# A minibinder for a tryptophan-bearing face of a Listeria toxin

A tryptophan projects from a helix of the target, a Listeria type II toxin-antitoxin system RelE/ParE family toxin, offering a broad ring for packing and an NH for hydrogen bonding. Variants of a 91-residue minibinder were ranked against this site. Every structure and outcome here came from prediction, and none was measured.

Target sequence: MRSTPQIEWTMAFQEDVAEVFHFLEYQYCSESQKNKLWEKLTRAQEKLALFPGVGVLLDDSKYTRAYRRVRMGSTYYIFYEVDAFAEKVILHRLLAQARNYEVLIREAVAEYVDDD

Starting binder: SNFSGYKDLKVQKLFDALFAALKNYEQGNPDRALELIDKDLRERITKEEYEKLKELVREGASYDEVQSYILKAFRAHIRYVREEKARRRRQ

Predicted starting complex, target first:
């Protein structure tokens, strides 16, 4: 924790980031909106490194692990997990707030393997 | 190499390096930002991007201008990775 952030992106999260930034290249978003998205992702990771428990705990009856979500601006959620033993915050998905994300979260977590 | 290619397969390392440089610049530490650009970005972005970023920092460009350029570099690498991935599927 003291060499923060201890943030880990899963392959699914990396792909979501790439998709979000690619999508913005082909939308009617201003350069200012694109810069702000980068800033929001940066600040969200800083916040999660300092306050891993800040996100809303998802309903445990629907998931096999203690997953959390936090807003990133008005458009996206970051879905993540805290591994207190390993001192990691594991970012699983970056998804639009309007999506039905239960299936996407389950699939991303099932595919996650520690990168050792 | 043009400083791109396979090293961009895990985008997080590029994101982290760009963020560290930008954070130090935001905090009023341009010399530290230049050190990070040399240490962590030299081999992760193109030569053109590397030289331009150093120029902006040395000239004392606004935070917004440096941030915009960093984002432009990040988006260019994302585009490269997606195009390279598509190219490999065709082979």
């Amino acid at each position: 924790m003291r060499s923060t952030p201890q943030i880990e992106w899963t392959m699914a999260f990396q792909e979501d980031v790439a998709e979000v930034f690619h999508f913005l290249e082909y939308q009617y978003c201003s350069e200012s909106q694109k810069n702000k998205l980068w800033e929001k992702l940066t600040r969200a990771q800083e916040k999660l490194a300092l306050f891993p428990g800040v996100g809303v705990l998802l309903d445990d009856s629907k998931y096999t692990r203690a997953y959390r979500r936090v807003r990133m601006g008005s458009t996206y959620y970051i879905f993540y997990e805290v591994d207190a033993f390993a001192e990691k915050v594991i970012l699983h998905r970056l998804l639009a707030q309007a999506r039905n994300y239960e299936v996407l979260i389950r699939e991303a977590v099932a595919e996650y393997v520690d990168d050792d | 190499s043009n400083f791109s290619g396979y090293k961009d397969l895990k985008v997080q390392k590029l994101f982290d390096a760009l963020f560290a440089a930008l954070k130090n610049y935001e905090q009023g530490n341009p010399d530290r930002a230049l050190e990070l650009i040399d240490k962590d970005l030299r081999e992760r972005i193109t030569k053109e991007e590397y030289e331009k970023l150093k120029e902006l920092v040395r000239e004392g460009a606004s935070y917004d201008e440096v941030q915009s350029y960093i984002l432009k570099a990040f988006r260019a690498h994302i585009r490269y990775v997606r195009e390279e991935k598509a190219r490999r599927r065709r082979q």

Each round was compared with the baseline, the best design up to that point. Swapped residues always belong to the binder, and their contact partners to the target.

## Helix 1, helix 4 and the nearby loop

Round 1 combined L9V, Q67G and R75K. Leu9 made a backbone hydrogen bond to target Gln14, Gln67 grazed Asn35 and Glu39, and Arg75 formed a salt bridge with Glu25 near the like-charged Lys34. The resulting binder was predicted to grip less firmly. It had no reliable placement, though glycine may have destabilized helix 4.

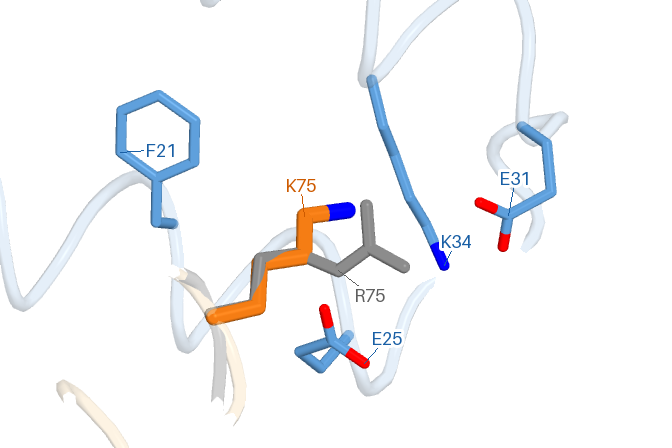
R75K is overlaid on the earlier pose, with the old side chain gray, the new one orange, and target residues including Glu25 and Lys34 blue. In every panel, a dashed line is a polar contact in that particular model; the text counts only contacts that most of the models share.

Round 2 paired F15Q with F19R. Phe15 rested against target Trp9, Trp38 and Leu41, and Phe19 against Thr42. The swaps seemed to leave predicted affinity lower. No dependable pose emerged; polar side chains probably suited this largely oily patch poorly.

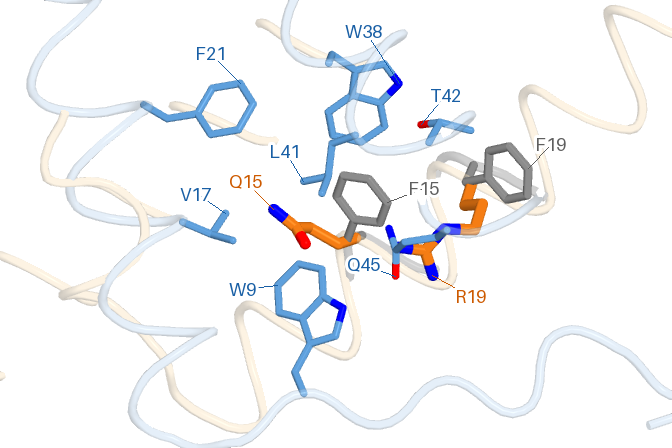
F15Q and F19R are overlaid on the earlier pose beside target Trp9, Trp38, Leu41 and Thr42.

Round 3 tried K10E, Q12M and L22I. Gln12 hydrogen-bonded to the target backbone at Ile7 and Trp9, while Lys10 brushed Gln14 and Asp115, and Leu22 brushed Trp38. The variant was expected to be less able to bind. Its position was uncertain, perhaps because methionine cannot reproduce an amide's bonds to a strand.

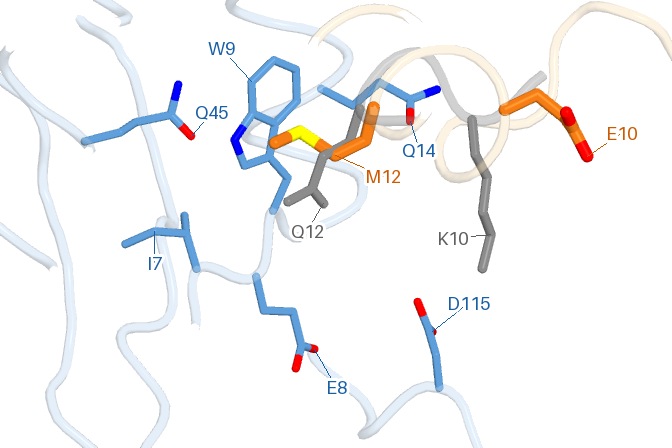
Q12M and K10E are overlaid on the earlier pose near target Ile7, Trp9 and Gln14.

Round 4 introduced L9K, L71I and R79A. Leu9 had its backbone bond to target Gln14, Leu71 lay against Phe21 and Lys34, and Arg79 lacked a steady partner. The modelled grip was less firm. With no trustworthy pose, contacts could not explain why.

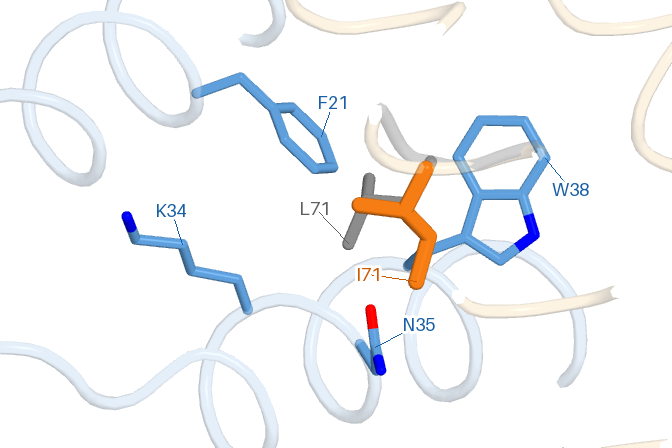
L71I is overlaid on the earlier pose among target Phe21, Lys34, Asn35 and Trp38.

Round 5 made Q67H and R79E. Gln67 had only skimmed target Asn35 and Glu39, and Arg79 had no lasting contact. Predicted affinity came out higher, and both swaps entered the baseline. His67 hydrogen-bonded to Glu25 and Trp38 and leaned on Lys34, while Glu79 stayed free. Elsewhere, binder Arg89 gained a salt bridge with Asp115. The histidine's polar ring plausibly helped, but neither swap was tested alone.

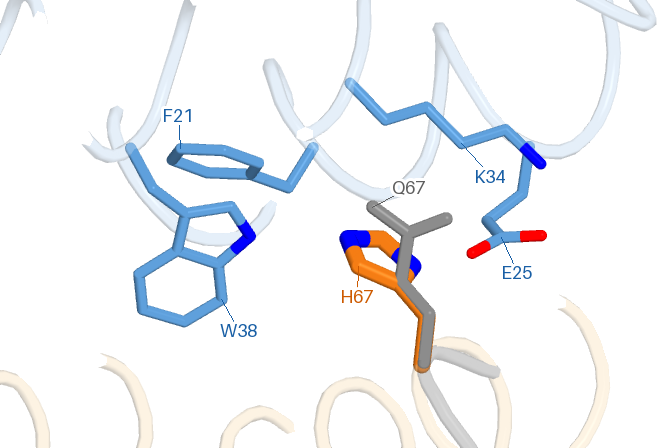
Q67H appears beside target Glu25, Lys34 and Trp38, with the old binder overlaid on the new pose.

## The aromatic patch and its polar rim

Round 6 combined F15N and S68K. Phe15 touched target Trp9, Val17, Trp38 and Leu41, whereas Ser68 scarcely reached Glu25. The variant was predicted to be far less able to bind. It found no convincing pose; small, polar asparagine presumably left the hydrophobic patch unfilled.

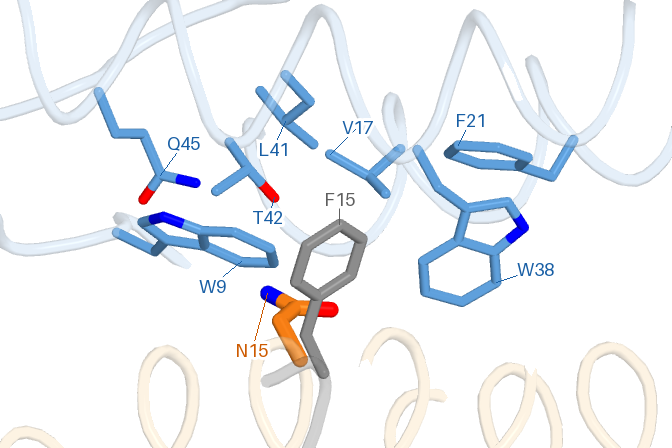
F15N is overlaid on the earlier pose among target Trp9, Val17, Trp38 and Leu41.

Round 7 brought V11K, D64Y and H67E. Val11 contacted target Trp9 and Gln14, Asp64 paired with Lys34 beside Glu31, and His67 bonded to Glu25 and Trp38. The swaps yielded a far weaker computed grip. Placement was unreliable, but losing a salt bridge and putting glutamate near target Glu25 could both have hurt.

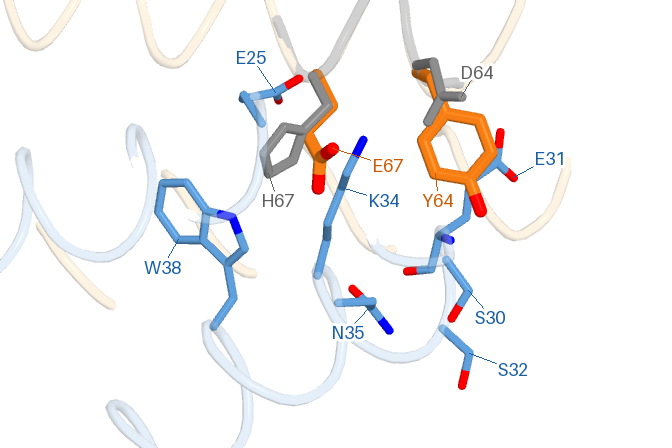
D64Y and H67E are overlaid on the earlier pose near target Glu25, Glu31, Lys34 and Trp38.

Round 8 tested K10S, F15L and Y63W. Lys10 grazed target Gln14, Phe15 occupied the patch around Trp9 and Trp38, and Tyr63 lay against Glu31. Predicted affinity appeared far lower. No pose was secure. Leucine may have been an inadequate substitute for the ring, although the bulkier tryptophan could also have interfered.

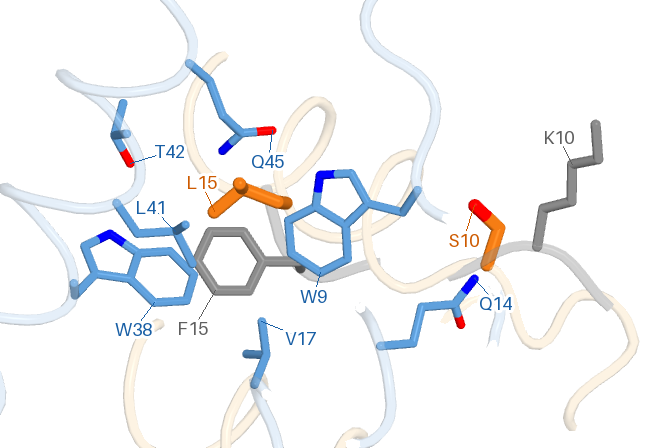
F15L and K10S are shown with target Trp9, Gln14, Trp38 and Leu41.

Round 9 joined F15Q to E26L. Phe15 spanned target Trp9 and Trp38, and Glu26 hydrogen-bonded to Asn35. This variant was expected to be far less able to bind. It could not be placed with confidence, plausibly because both hydrophobic packing and a polar bond were sacrificed.

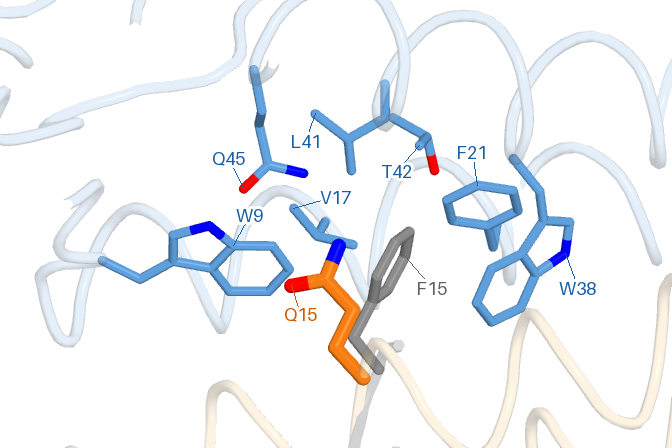
F15Q is overlaid on the earlier pose facing target Trp9, Trp38 and Leu41.

## The middle of helix 4 and the target strand

Round 10 made L71V and R75V. In this baseline, Leu71 rested on target Phe21 and Glu25, and Arg75 on His22. The resulting binder was predicted to grip far more firmly, and both swaps were kept. The pose shifted, with Val71 against Lys34, Asn35 and Trp38, and Val75 against Phe21. Binder Leu9 regained its backbone bond to Gln14, while binder Phe19 left Trp38 and Glu39. Shorter nonpolar side chains may have let helix 4 seat better.

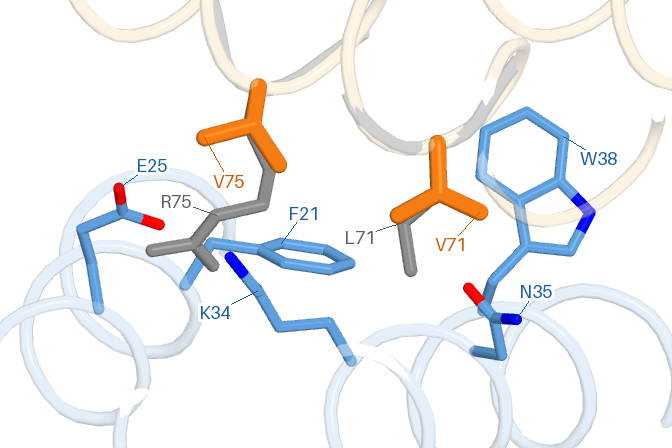
L71V and R75V appear with target Phe21, Lys34, Asn35 and Trp38, with the old binder overlaid on the new pose.

Round 11 tried K10H, Q12I and V71T. Lys10 touched target Met11, Gln12 bonded to the strand backbone, and Val71 met Lys34, Asn35 and Trp38. The swaps left computed affinity far lower. In a shifted pose, His10 had no steady partner, Ile12 lay along the strand without hydrogen bonds, and Thr71 touched Phe21 and bonded to Trp38. Backbone bonds to target Gln14 and binder Lys23's salt bridge with Glu46 disappeared. These losses probably outweighed the new contacts.

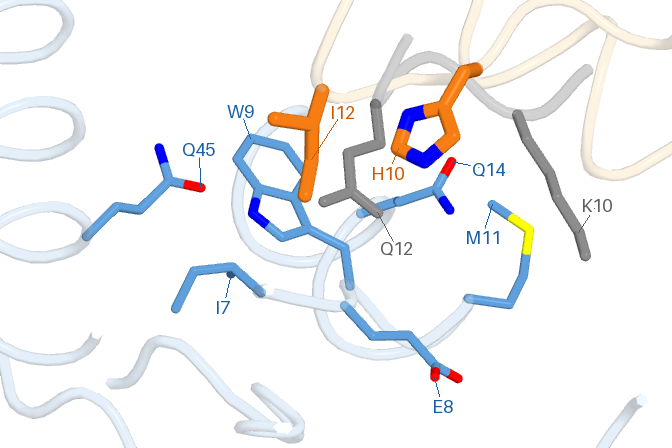
Q12I and K10H are shown beside target Ile7, Glu8, Trp9 and Met11.

Round 12 paired V71E with F74Y. Val71 sat against target Lys34, Asn35 and Trp38, and Phe74 against Trp9, Val17, Phe21 and Trp38. The variant was modelled as far less able to bind. No reliable arrangement emerged; burying a charge and a hydroxyl there was probably costly.

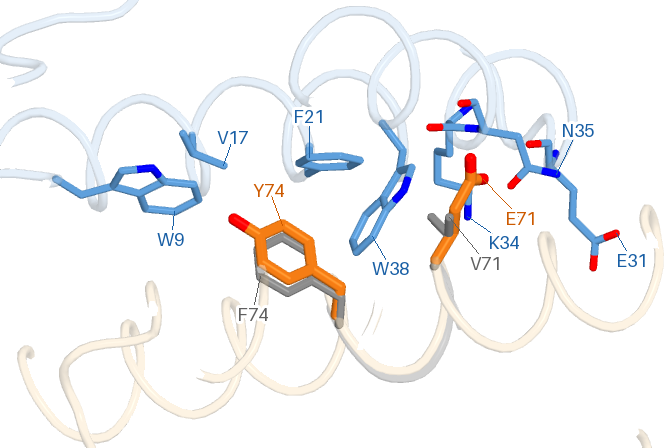
V71E and F74Y are overlaid on the earlier pose near target Val17, Phe21, Lys34 and Trp38.

Round 13 combined Q12M and F74E. Gln12 held the target backbone at Ile7 and Trp9, while Phe74 nestled among the target's aromatic rings. The predicted grip was far less firm. The pose was unresolved, and either lost strand bonds or a charge in the hydrophobic patch might have been responsible.

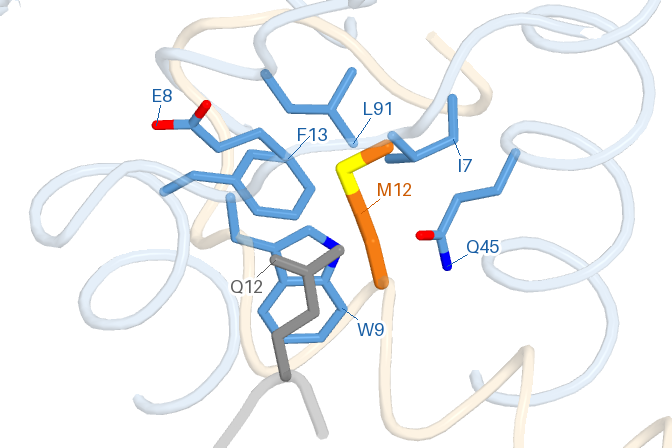
Q12M is overlaid on the earlier pose beside target Ile7, Glu8 and Trp9.

## Along helix 1

Round 14 introduced K10N, V11I and F19N. Lys10 contacted target Met11, Val11 met Trp9 and Gln14, and Phe19 lay on Thr42. The swaps seemed to leave predicted affinity higher, and all were carried forward. Asn10 only brushed Gln14, Ile11 kept valine's contacts, and Asn19 touched and hydrogen-bonded to Trp38. That bond may have offset the loss of binder Leu9's bond to Gln14, though no swap was isolated.

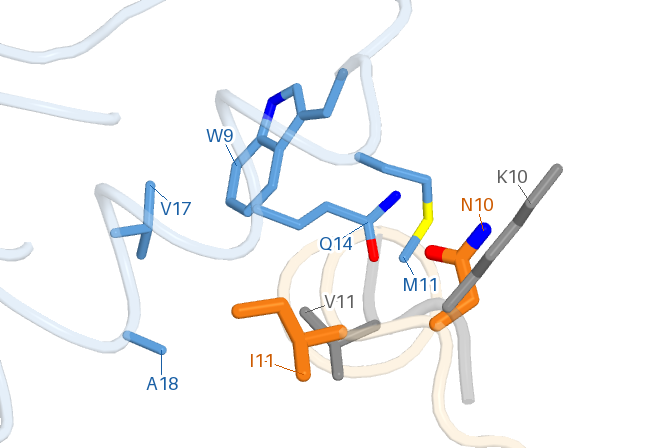
V11I and K10N are shown with target Trp9, Met11 and Gln14.

Round 15 tested F15I, K23F and S68L. Phe15 contacted target Trp9, Trp38 and Leu41, Lys23 paired with Glu46, and Ser68 touched Glu31 and bonded to Asn35. The variant was expected to be far less able to bind. Ile15 reached only Trp9, Phe23 had no steady partner, and Leu68 retained only Glu31. Binder Arg82 also lost its hydrogen bond to His22. Thinner packing and missing polar bonds likely both mattered.

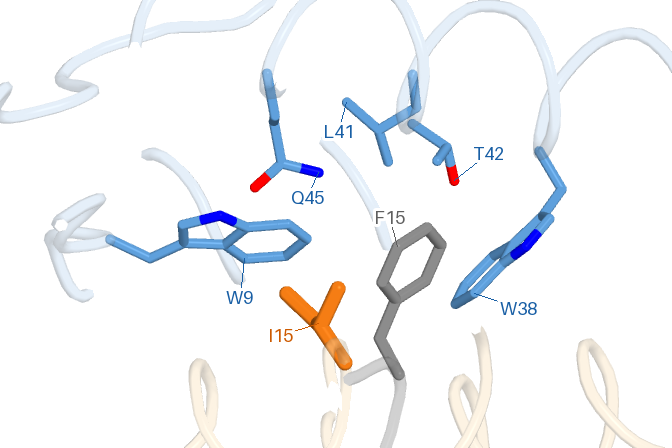
F15I is shown with target Trp9, Trp38 and Leu41.

Round 16 made I11V and K85A. Ile11 lay against target Trp9 and Gln14, with a backbone bond to the latter, and Lys85 skimmed Met11 and Glu15. The binder was predicted to grip about as firmly, so the baseline stood. Val11 kept the same contacts and Ala85 made no steady ones, suggesting that isoleucine had contributed little in round 14.

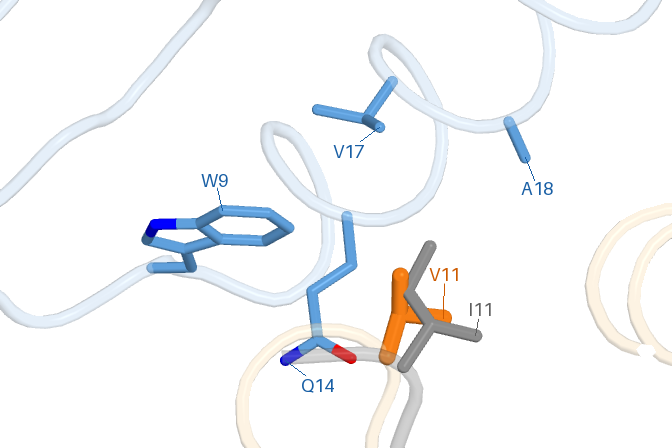
I11V is shown beside target Trp9, Gln14, Val17 and Ala18.

## The interface as a whole

The round 14 design ranked best, far above the start in predicted binding, and its interface was modelled with confidence. It carried K10N, V11I, F19N, Q67H, L71V, R75V and R79E.

Final binder: SNFSGYKDLNIQKLFDALNAALKNYEQGNPDRALELIDKDLRERITKEEYEKLKELVREGASYDEVHSYIVKAFVAHIEYVREEKARRRRQ

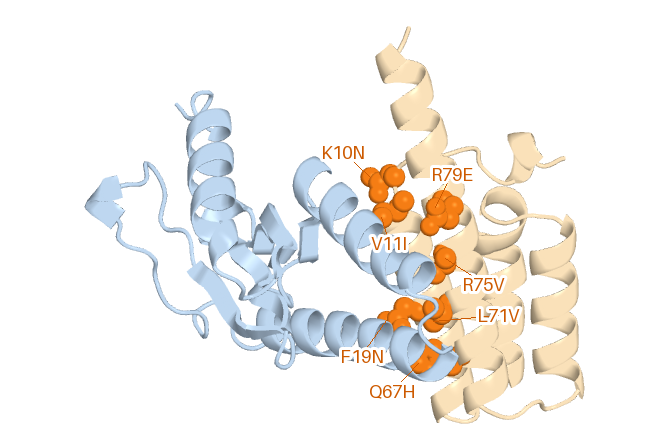
The final complex shows the target in pale blue and the binder in pale orange, with side chains that differ from the start as orange spheres.

The predictions favored a hydrophobic center, with binder Phe15 and Phe74 covering the patch around target Trp9, Phe21 and Trp38, supported by binder Leu18 and Ile70. They preferred compact valines at binder positions 71 and 75 and accepted valine or isoleucine at 11. Around that center they favored polar binder residues: Gln12 against the strand backbone, Asn19 and His67 beside Trp38, Ser68 bonded to Asn35, and Lys23 and Arg82 paired with Glu46 and Glu19, respectively.

Because swaps came in groups, advice on single positions remains an inference. The predictions argued against replacing binder Phe15, even with leucine or isoleucine, removing the amide at 12, or putting polar or charged groups at 71 and 74.